The target is an HTH CENPB-type domain-containing protein from Leotiomycetes.

Target sequence: MNSNNQEARILLAIEAIHKDKKLSIRKAAMLYNIPRTTLRHRMEGLPLRTETRANRHNITELEEEVIVQYILDMDLRGFPPKLKNVEDMANDILESRGAKRVGKLWAHRFVKRRIELKTRFSRSGFD

Starting antibody Fv, with each chain numbered sequentially: VH: QVQLQESGPGLVKPSQTLSLTCSFSGFSSSDDDVDIGWIRQPSGKGLEWLAYIYDDDDAYYNPSLKSRLTISKDTSKNQVSLKITSVTAADTAVYFCARARAFTYDYWGQGTLVTVSS VL: DIQMTQSTSSLSASVGDRVTITCRASQRINKYLAWYQQKPGKAVKLLIYYASNLDSGVPSRFSGSGSGTDYTLTISSLQQEDFATYFCQQTIYVSATFGQGTKLEIK

Backbone model:
């Protein structure tokens, strides 16, 4: 399977573990099909190799894949996100690593350029 | 039911090593990944995290104290130990062990007072 | 390192009052926050995890809220047993940091 699926599963697993006191890291790793050590390291917040340039950039390619997987997952559940929700998620990611927020048109451009998303966002909904 | 109890020496002289033991019980088949942390509280002051040990013995330490701390687990005895070397009066505190998941401490021991005095 | 600040060190209140205790993180912590209650001579008790979830057995008069950097613990109708010190803790990293505590006193 593709790596962008794993990133979304990691973020969902971390959220689930914090929301549910009874859900252990081991069980979450099994449920979300993630290596346990990978999930643990992401939760520990160890200093990643800090690249000042990465912190200045807008959403990275990896972060975009997380947003795509989130949108697809929510759509599968019958709750497709609105453009505002897409923008808010991008800004939450950027804030978590101390980066500058996206511009107002970022979400609109993002959903138009991602082939996975074209059929899930109505043209009239954008306009 | 999860229970934790700290035991320690009560009084320790400066420059000695402080050894603390956390005895715990109350495991069920659904309580995998039981982690243990140590937190201390000087009299009238706030809580200070010291160390964290995962179920597989991977360990993390407060950076300001790291060179002086050692945490270890003895699974045959259901015990976690903490050692603090070269103690001073600043190490006088109530010491707690606590069970953790996702770095949230859901069960705490009652604490044990350790006084560092000549 | 994430600093957790409880700007109020002490609060006086009467039984029946609504009480709000605040906690601010030095950076966003995405609701990864816990609240604890401490009484002298007793084990510390977890009240709230993930900013708003009540731990098992915690009375419904306790609630938590907040997002980003600003979080609150609210006791909707204060009871005699609620006079204690309350601490917040960021749970985003293994290197836990706690607020300085807010002592809730009778009166």

Every structure and binding outcome described here is a computational prediction, and none has been measured.

Problem: The starting design is the first template. Its heavy-chain Asp33 contacts target Ser24, Ile25 and Arg26 and forms a salt bridge with target Arg36. Light-chain Tyr50 and Asn53 hydrogen-bond to target Glu15 and the target Lys19 backbone, respectively. How does heavy-chain D33G + light-chain Y50F + light-chain N53D fare?

Solution: The mutant scores about level with the template, which is kept. Those polar bonds disappear, but light-chain Phe50 still lies against target Glu15, His18 and Lys19. New hydrogen bonds, from heavy-chain Asp32 to target Ser24 and from light-chain Tyr32 to the target Glu15 backbone, may offset the losses.

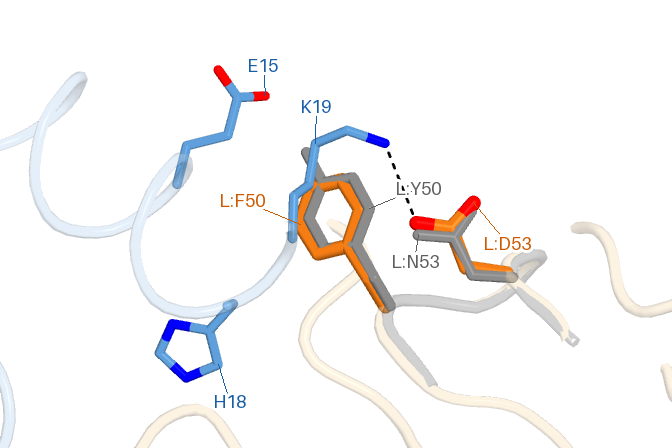
Light-chain Y50F + N53D near target Glu15, His18 and Lys19, with old side chains in gray overlaid on the new pose, new ones in orange and target residues in blue. Only one of the repeated predictions is pictured each time, with dashes for its possible hydrogen bonds; the text counts only contacts that most of the models share.

Problem: Heavy-chain Tyr54 rests against target Arg40 and Glu44, hydrogen-bonding to the latter. Heavy-chain Ala102 touches target Ile17 and His18, and light-chain Ile92 grazes target Met43. What comes of heavy-chain Y54D + heavy-chain A102P + light-chain I92F?

Solution: This combination underperforms in silico and is dropped. The mutant cannot be placed reliably on the target, so contacts offer no explanation, and no single substitution can be blamed.

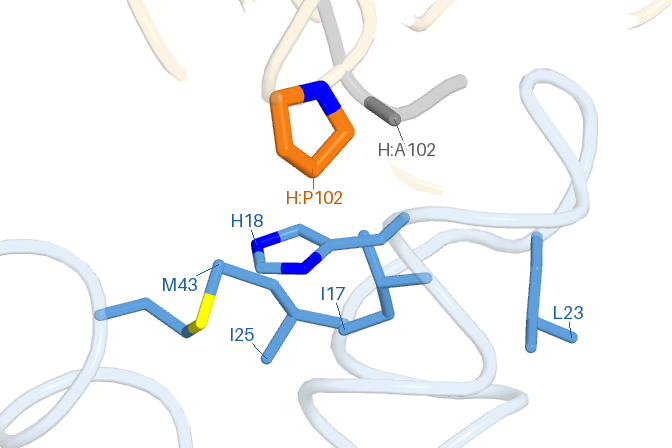
Heavy-chain A102P with target Ile17, His18, Leu23, Ile25 and Met43.

Problem: Heavy-chain Phe103 lies against target Met43 and Glu44. Light-chain Tyr32 hydrogen-bonds to target Glu15 and touches target His18, while light-chain Asp55 pairs with target Lys21. What is the effect of heavy-chain F103L + light-chain Y32F + light-chain D55E?

Solution: The mutant scores below the template, which stays. Its position on the target is uncertain, leaving the cause open. Each substitution preserves the general character of its side chain, but similar residues still differ in shape, reach and hydrogen bonding.

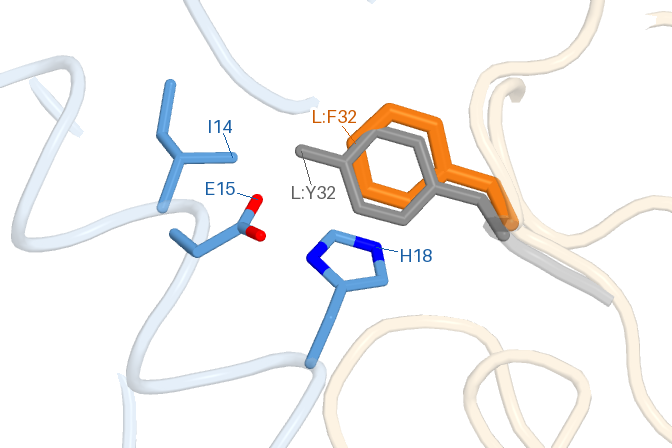
Light-chain Y32F, overlaid on the earlier pose, with target Ile14, Glu15 and His18.

Problem: Heavy-chain Arg101, in CDR-H3, leans on target Ser24. What happens with R101H?

Solution: The mutant outperforms the template in silico and replaces it. Histidine hydrogen-bonds to the backbone of target Ile17, Asp20 and Lys21 and rests against that lysine. Backbone groups are often exposed where a helix gives way to a loop, and the compact polar ring probably fits them better than a long arginine does.

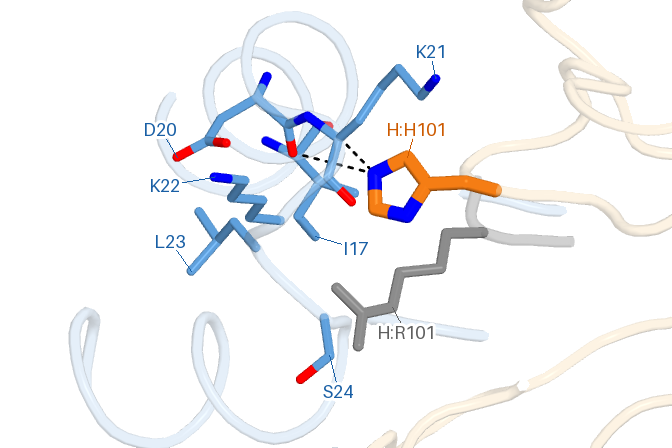
Heavy-chain R101H with target Ile17, Asp20, Lys21 and Ser24.

Problem: Heavy-chain Tyr54, in CDR-H2, touches target Arg40 and hydrogen-bonds to target Glu44. How does Y54R compare?

Solution: It scores below the template, so tyrosine stays. The pose shifts, and the new arginine makes a salt bridge with target Glu44 while lying against target Arg40. Repulsion from that positive neighbor may outweigh the new pairing.

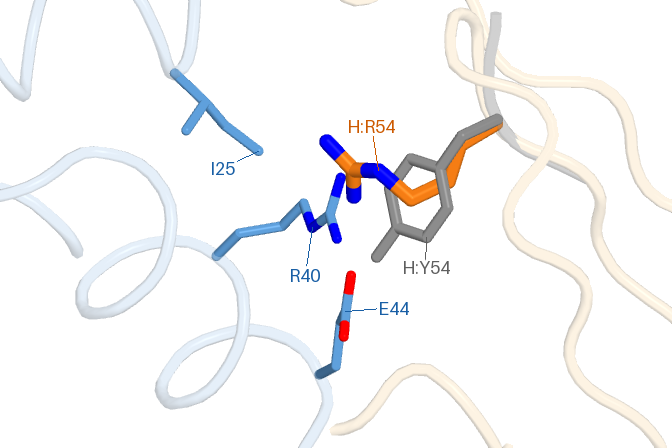
Heavy-chain Y54R, with the old binder overlaid on the new pose, near target Ile25, Arg40 and Glu44.

Problem: Heavy-chain Tyr60, also in CDR-H2, lies against target Glu44 and hydrogen-bonds to it. What does Y60W do?

Solution: The result is roughly a tie, and the template is unchanged. Tryptophan keeps both interactions, presumably because it too combines an aromatic surface with a hydrogen-bond donor.

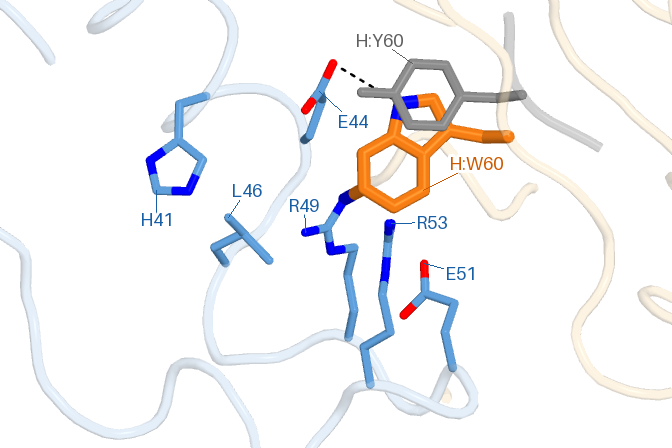
Heavy-chain Y60W with target residues including His41, Glu44 and Leu46.

Problem: Light-chain Tyr50, in CDR-L2, covers target Glu15, His18 and Lys19 and hydrogen-bonds to the glutamate. Where does Y50G land?

Solution: It scores far below the template and is discarded. No dependable pose emerges. Since phenylalanine was tolerated here in the first mutant, losing the ring probably matters more than losing the hydroxyl, and glycine may also loosen the loop.

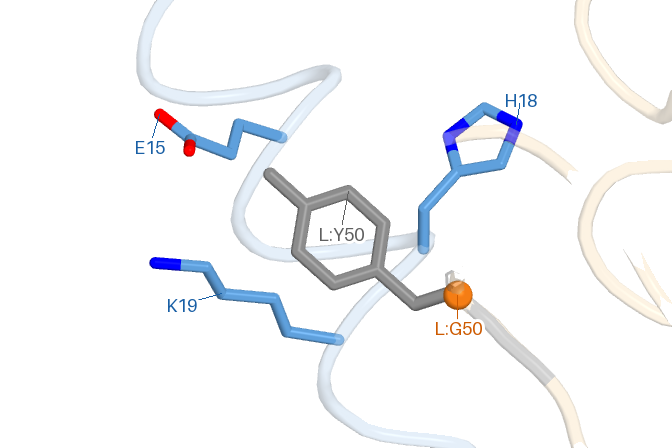
Light-chain Y50G, overlaid on the earlier pose, with target Glu15, His18 and Lys19.

Problem: Heavy-chain Tyr54 and Tyr60 both hydrogen-bond to target Glu44, and light-chain Ile92 brushes target Met43. What follows from heavy-chain Y54T + heavy-chain Y60V + light-chain I92L?

Solution: The mutant about matches the template and is not adopted. Both hydrogen bonds go, although threonine still touches target Arg40. Valine only grazes target Glu44, as leucine does target Met43. Heavy-chain Asp56 gains a salt bridge with target Arg36, and heavy-chain Ala102 gains contact with target Ile17. Either these gains compensate or the tyrosine bonds contribute little.

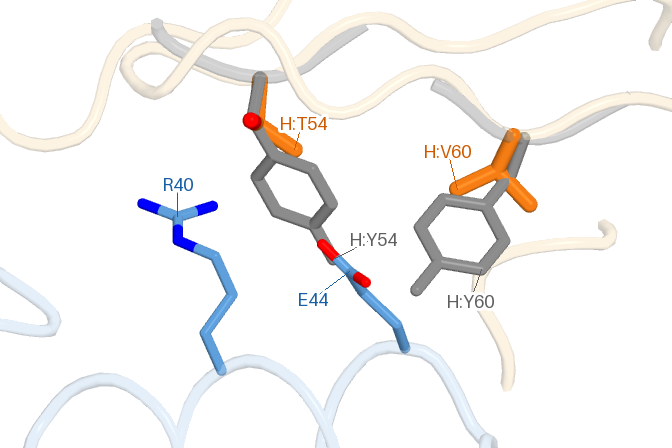
Heavy-chain Y54T + Y60V, with the old binder overlaid on the new pose, near target Arg40 and Glu44.

Problem: Heavy-chain Ala59, in CDR-H2, has no consistent contact with the target. How does A59T fare?

Solution: Mutant and template score about alike, and alanine is kept. Threonine finds no lasting partner either, which likely explains the indifference.

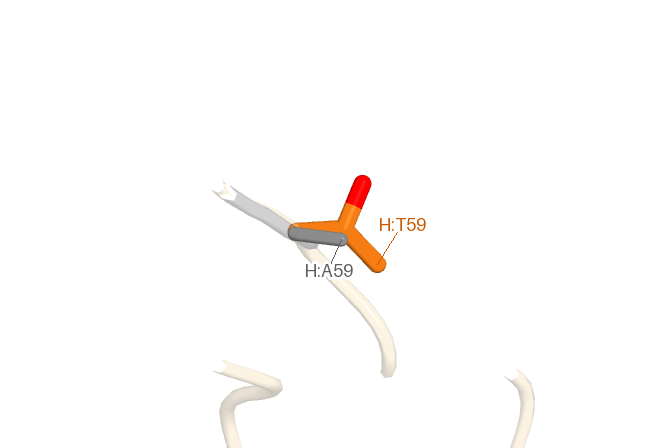
Heavy-chain A59T, with the old binder overlaid on the new pose and no target residue near enough to draw.

Problem: Heavy-chain His101 hydrogen-bonds to the backbone of target Ile17, Asp20 and Lys21. What results from H101Q?

Solution: The mutant underperforms in silico, so histidine remains. Glutamine still touches target Lys21 but exchanges those bonds for one to the target Leu23 backbone. A flexible amide apparently cannot reproduce the ring's geometry.

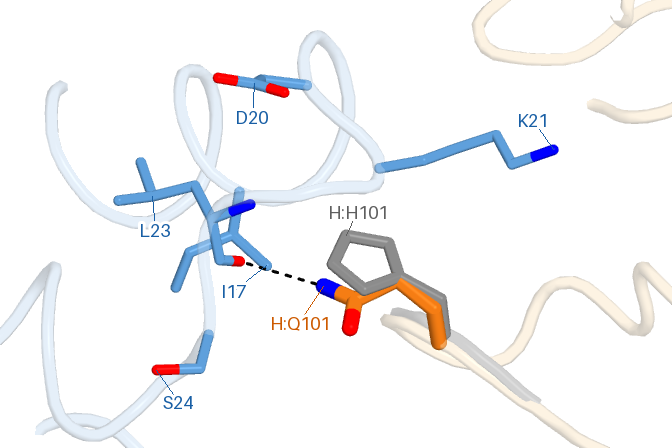
Heavy-chain H101Q, with the old binder overlaid on the new pose, near target Ile17, Asp20, Lys21 and Leu23.

Problem: Light-chain Tyr93, in CDR-L3, sits against target Gly45. What happens with Y93I?

Solution: Scoring above the template, this mutant takes its place. Isoleucine touches target Glu44 as well as Gly45, suggesting that a shorter, branched side chain settles more snugly against this helix end.

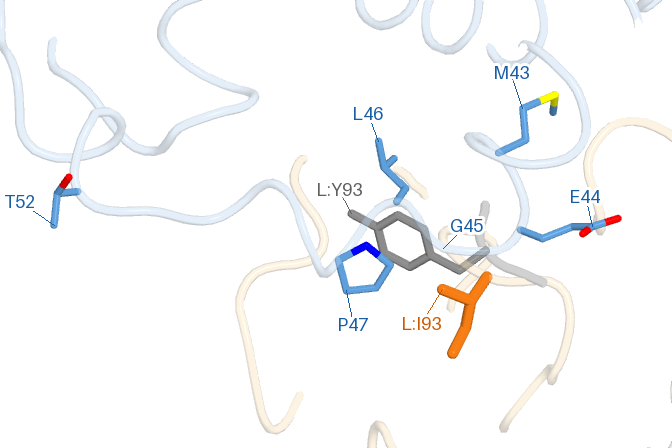
Light-chain Y93I with target residues including Met43, Glu44, Gly45 and Leu46.

Problem: Light-chain Asn53 hydrogen-bonds to the target Lys19 backbone, light-chain Ile92 skims target Met43, and light-chain Val94 touches target Glu44. How does light-chain N53R + I92Y + V94I compare?

Solution: It outperforms the template in silico, and all three substitutions are carried forward. Arginine keeps the backbone bond and lies along target Lys19 despite their like charges. Tyrosine reaches target Leu46, and isoleucine adds a backbone-to-backbone hydrogen bond with target Glu44. Elsewhere, light-chain Arg28 gains a salt bridge with target Glu95, while heavy-chain Asp33 loses its bridge with target Arg36. Broader light-chain contact is a plausible cause, but the credit cannot be divided.

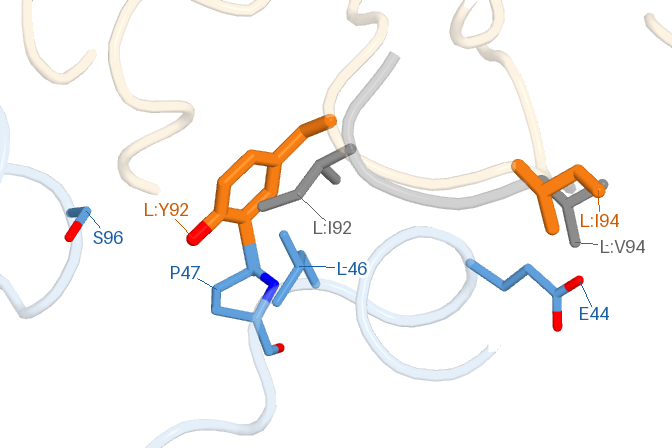
Light-chain I92Y + V94I with target Glu44, Leu46, Pro47 and Ser96.

Problem: Heavy-chain Val34, in CDR-H1, makes no persistent target contact. What does V34T do?

Solution: It scores on a par with the template, which is retained. Threonine does not engage the target either. The salt bridge between light-chain Arg28 and target Glu95 disappears, suggesting that this pairing carries little weight.

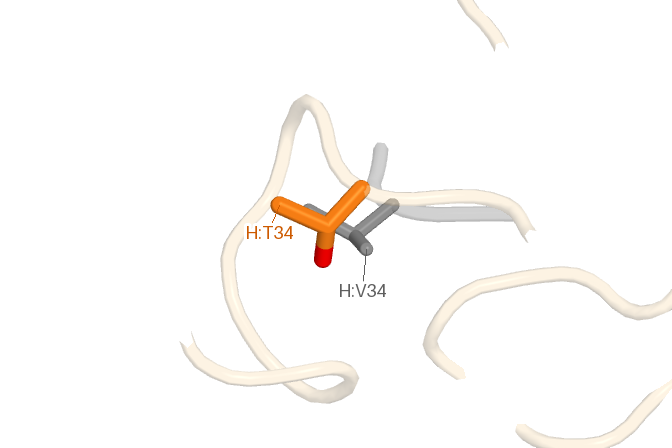
Heavy-chain V34T, with no target residue near enough to draw.

Problem: Light-chain Thr91, in CDR-L3, hydrogen-bonds through its backbone to target His18. What is the effect of T91P?

Solution: The mutant underperforms badly in silico and is set aside. Its placement is too uncertain for contacts to be read. Proline restricts the backbone and lacks an amide hydrogen, so it may distort the loop that presents this bond.

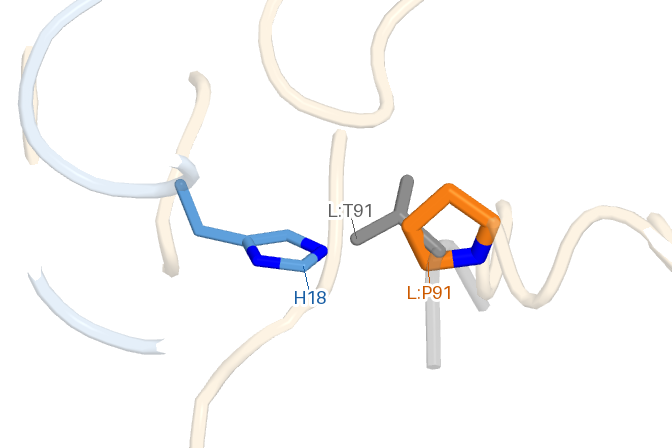
Light-chain T91P, overlaid on the earlier pose, with target His18.

Problem: Heavy-chain Asp56, in CDR-H2, forms a salt bridge with target Arg40. What comes of D56W?

Solution: This mutant scores far below the template, and aspartate stays. Tryptophan makes no lasting target contact. The likely cost is the lost charge pairing, perhaps compounded by the bulk of the ring.

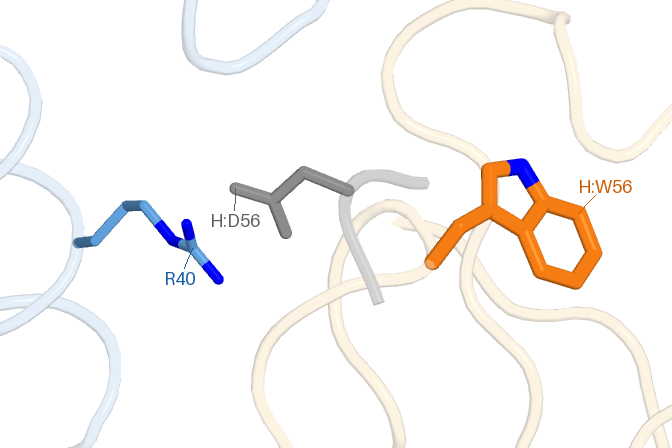
Heavy-chain D56W with target Arg40.

Problem: With the light chain now altered, heavy-chain His101 still bonds to the backbone of target Ile17, Asp20 and Lys21. How does H101Q fare in this setting?

Solution: Again it underperforms in silico, and histidine is kept. Glutamine loses those bonds and only brushes target Lys21. Heavy-chain Asp33 gains contact with target Ile25, but the salt bridges from heavy-chain Asp55 to target Arg36 and from light-chain Arg28 to target Glu95 vanish. The repeat strengthens the inference that histidine's backbone bonds matter.

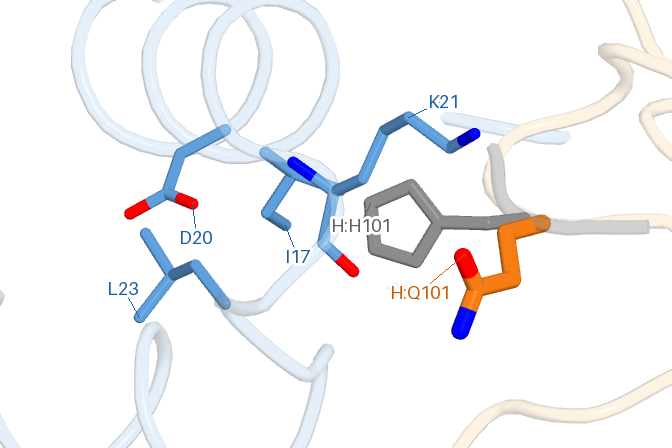
Heavy-chain H101Q with target Ile17, Asp20, Lys21 and Leu23.

Problem: Heavy-chain Phe103, in CDR-H3, rests on target Met43 and Glu44. Where does F103S land?

Solution: It scores below the template and is not kept. Serine has no stable target contact, and target Glu44 loses its packing with heavy-chain Tyr54 and its hydrogen bond with heavy-chain Tyr60. Heavy-chain Asp33 gains bonds to target Ser24 and Arg26, evidently too little to compensate. The large nonpolar ring probably helps seat its neighbors, which would also fit the poorer result of the mutant containing F103L.

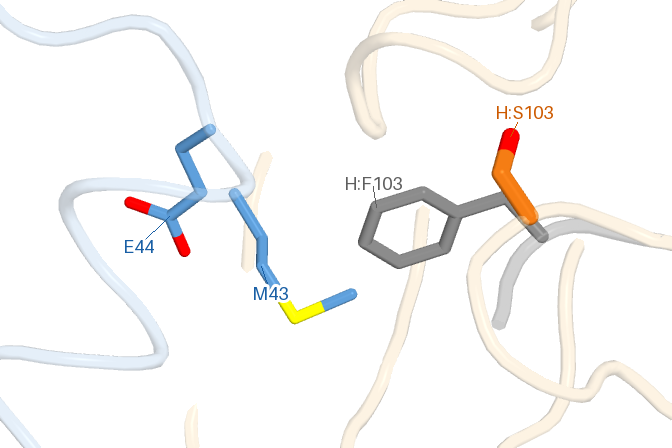
Heavy-chain F103S with target Met43 and Glu44.

The best design overall combines heavy-chain R101H with light-chain N53R + I92Y + Y93I + V94I. It scores far above the starting design in silico, and its interface is predicted with moderate confidence.

Final sequence: VH: QVQLQESGPGLVKPSQTLSLTCSFSGFSSSDDDVDIGWIRQPSGKGLEWLAYIYDDDDAYYNPSLKSRLTISKDTSKNQVSLKITSVTAADTAVYFCARAHAFTYDYWGQGTLVTVSS VL: DIQMTQSTSSLSASVGDRVTITCRASQRINKYLAWYQQKPGKAVKLLIYYASRLDSGVPSRFSGSGSGTDYTLTISSLQQEDFATYFCQQTYIISATFGQGTKLEIK

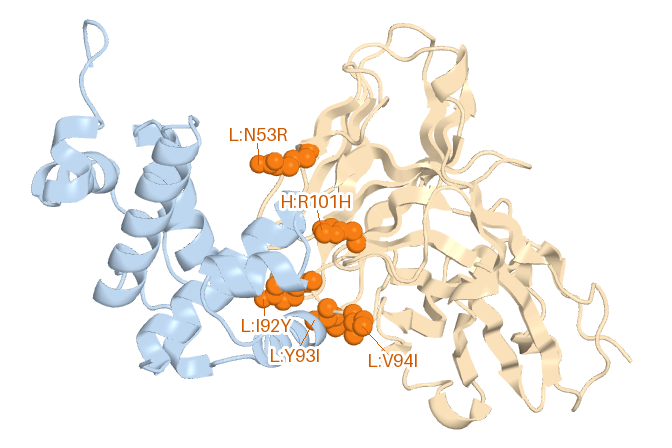
The whole final complex, with the target in pale blue, the binder in pale orange and side chains that differ from the start as orange spheres.

Around target Glu15 to Lys21, the predictions favor histidine at heavy-chain 101 to meet the backbone, in preference to arginine or glutamine. They also favor an aromatic ring at light-chain 50 and an undisturbed backbone at light-chain Thr91, beside target His18. Heavy-chain Asp106 and light-chain Asp55 pair with target Lys21 in the model, though neither is tested alone.

Facing target Arg26, Arg36 and Arg40, the modelled interface is acidic, using heavy-chain Asp32, Asp55, Asp56 and Asp58, with the clearest evidence for Asp56. Around target Met43 to Leu46, the predictions favor nonpolar packing from heavy-chain Phe103 and light-chain Ile93. Light-chain Tyr92 and Ile94 extend that surface, but are supported only as a group with light-chain Arg53.

The substitutions to avoid, by these predictions, are those that strip the ring from light-chain 50 or heavy-chain 103, put proline at light-chain 91, exchange heavy-chain Asp56 for a bulky neutral residue, or place a positive charge at heavy-chain 54 beside target Arg40. Heavy-chain positions 34, 59 and 60 tolerate the substitutions tried, with no clear gain in predicted binding.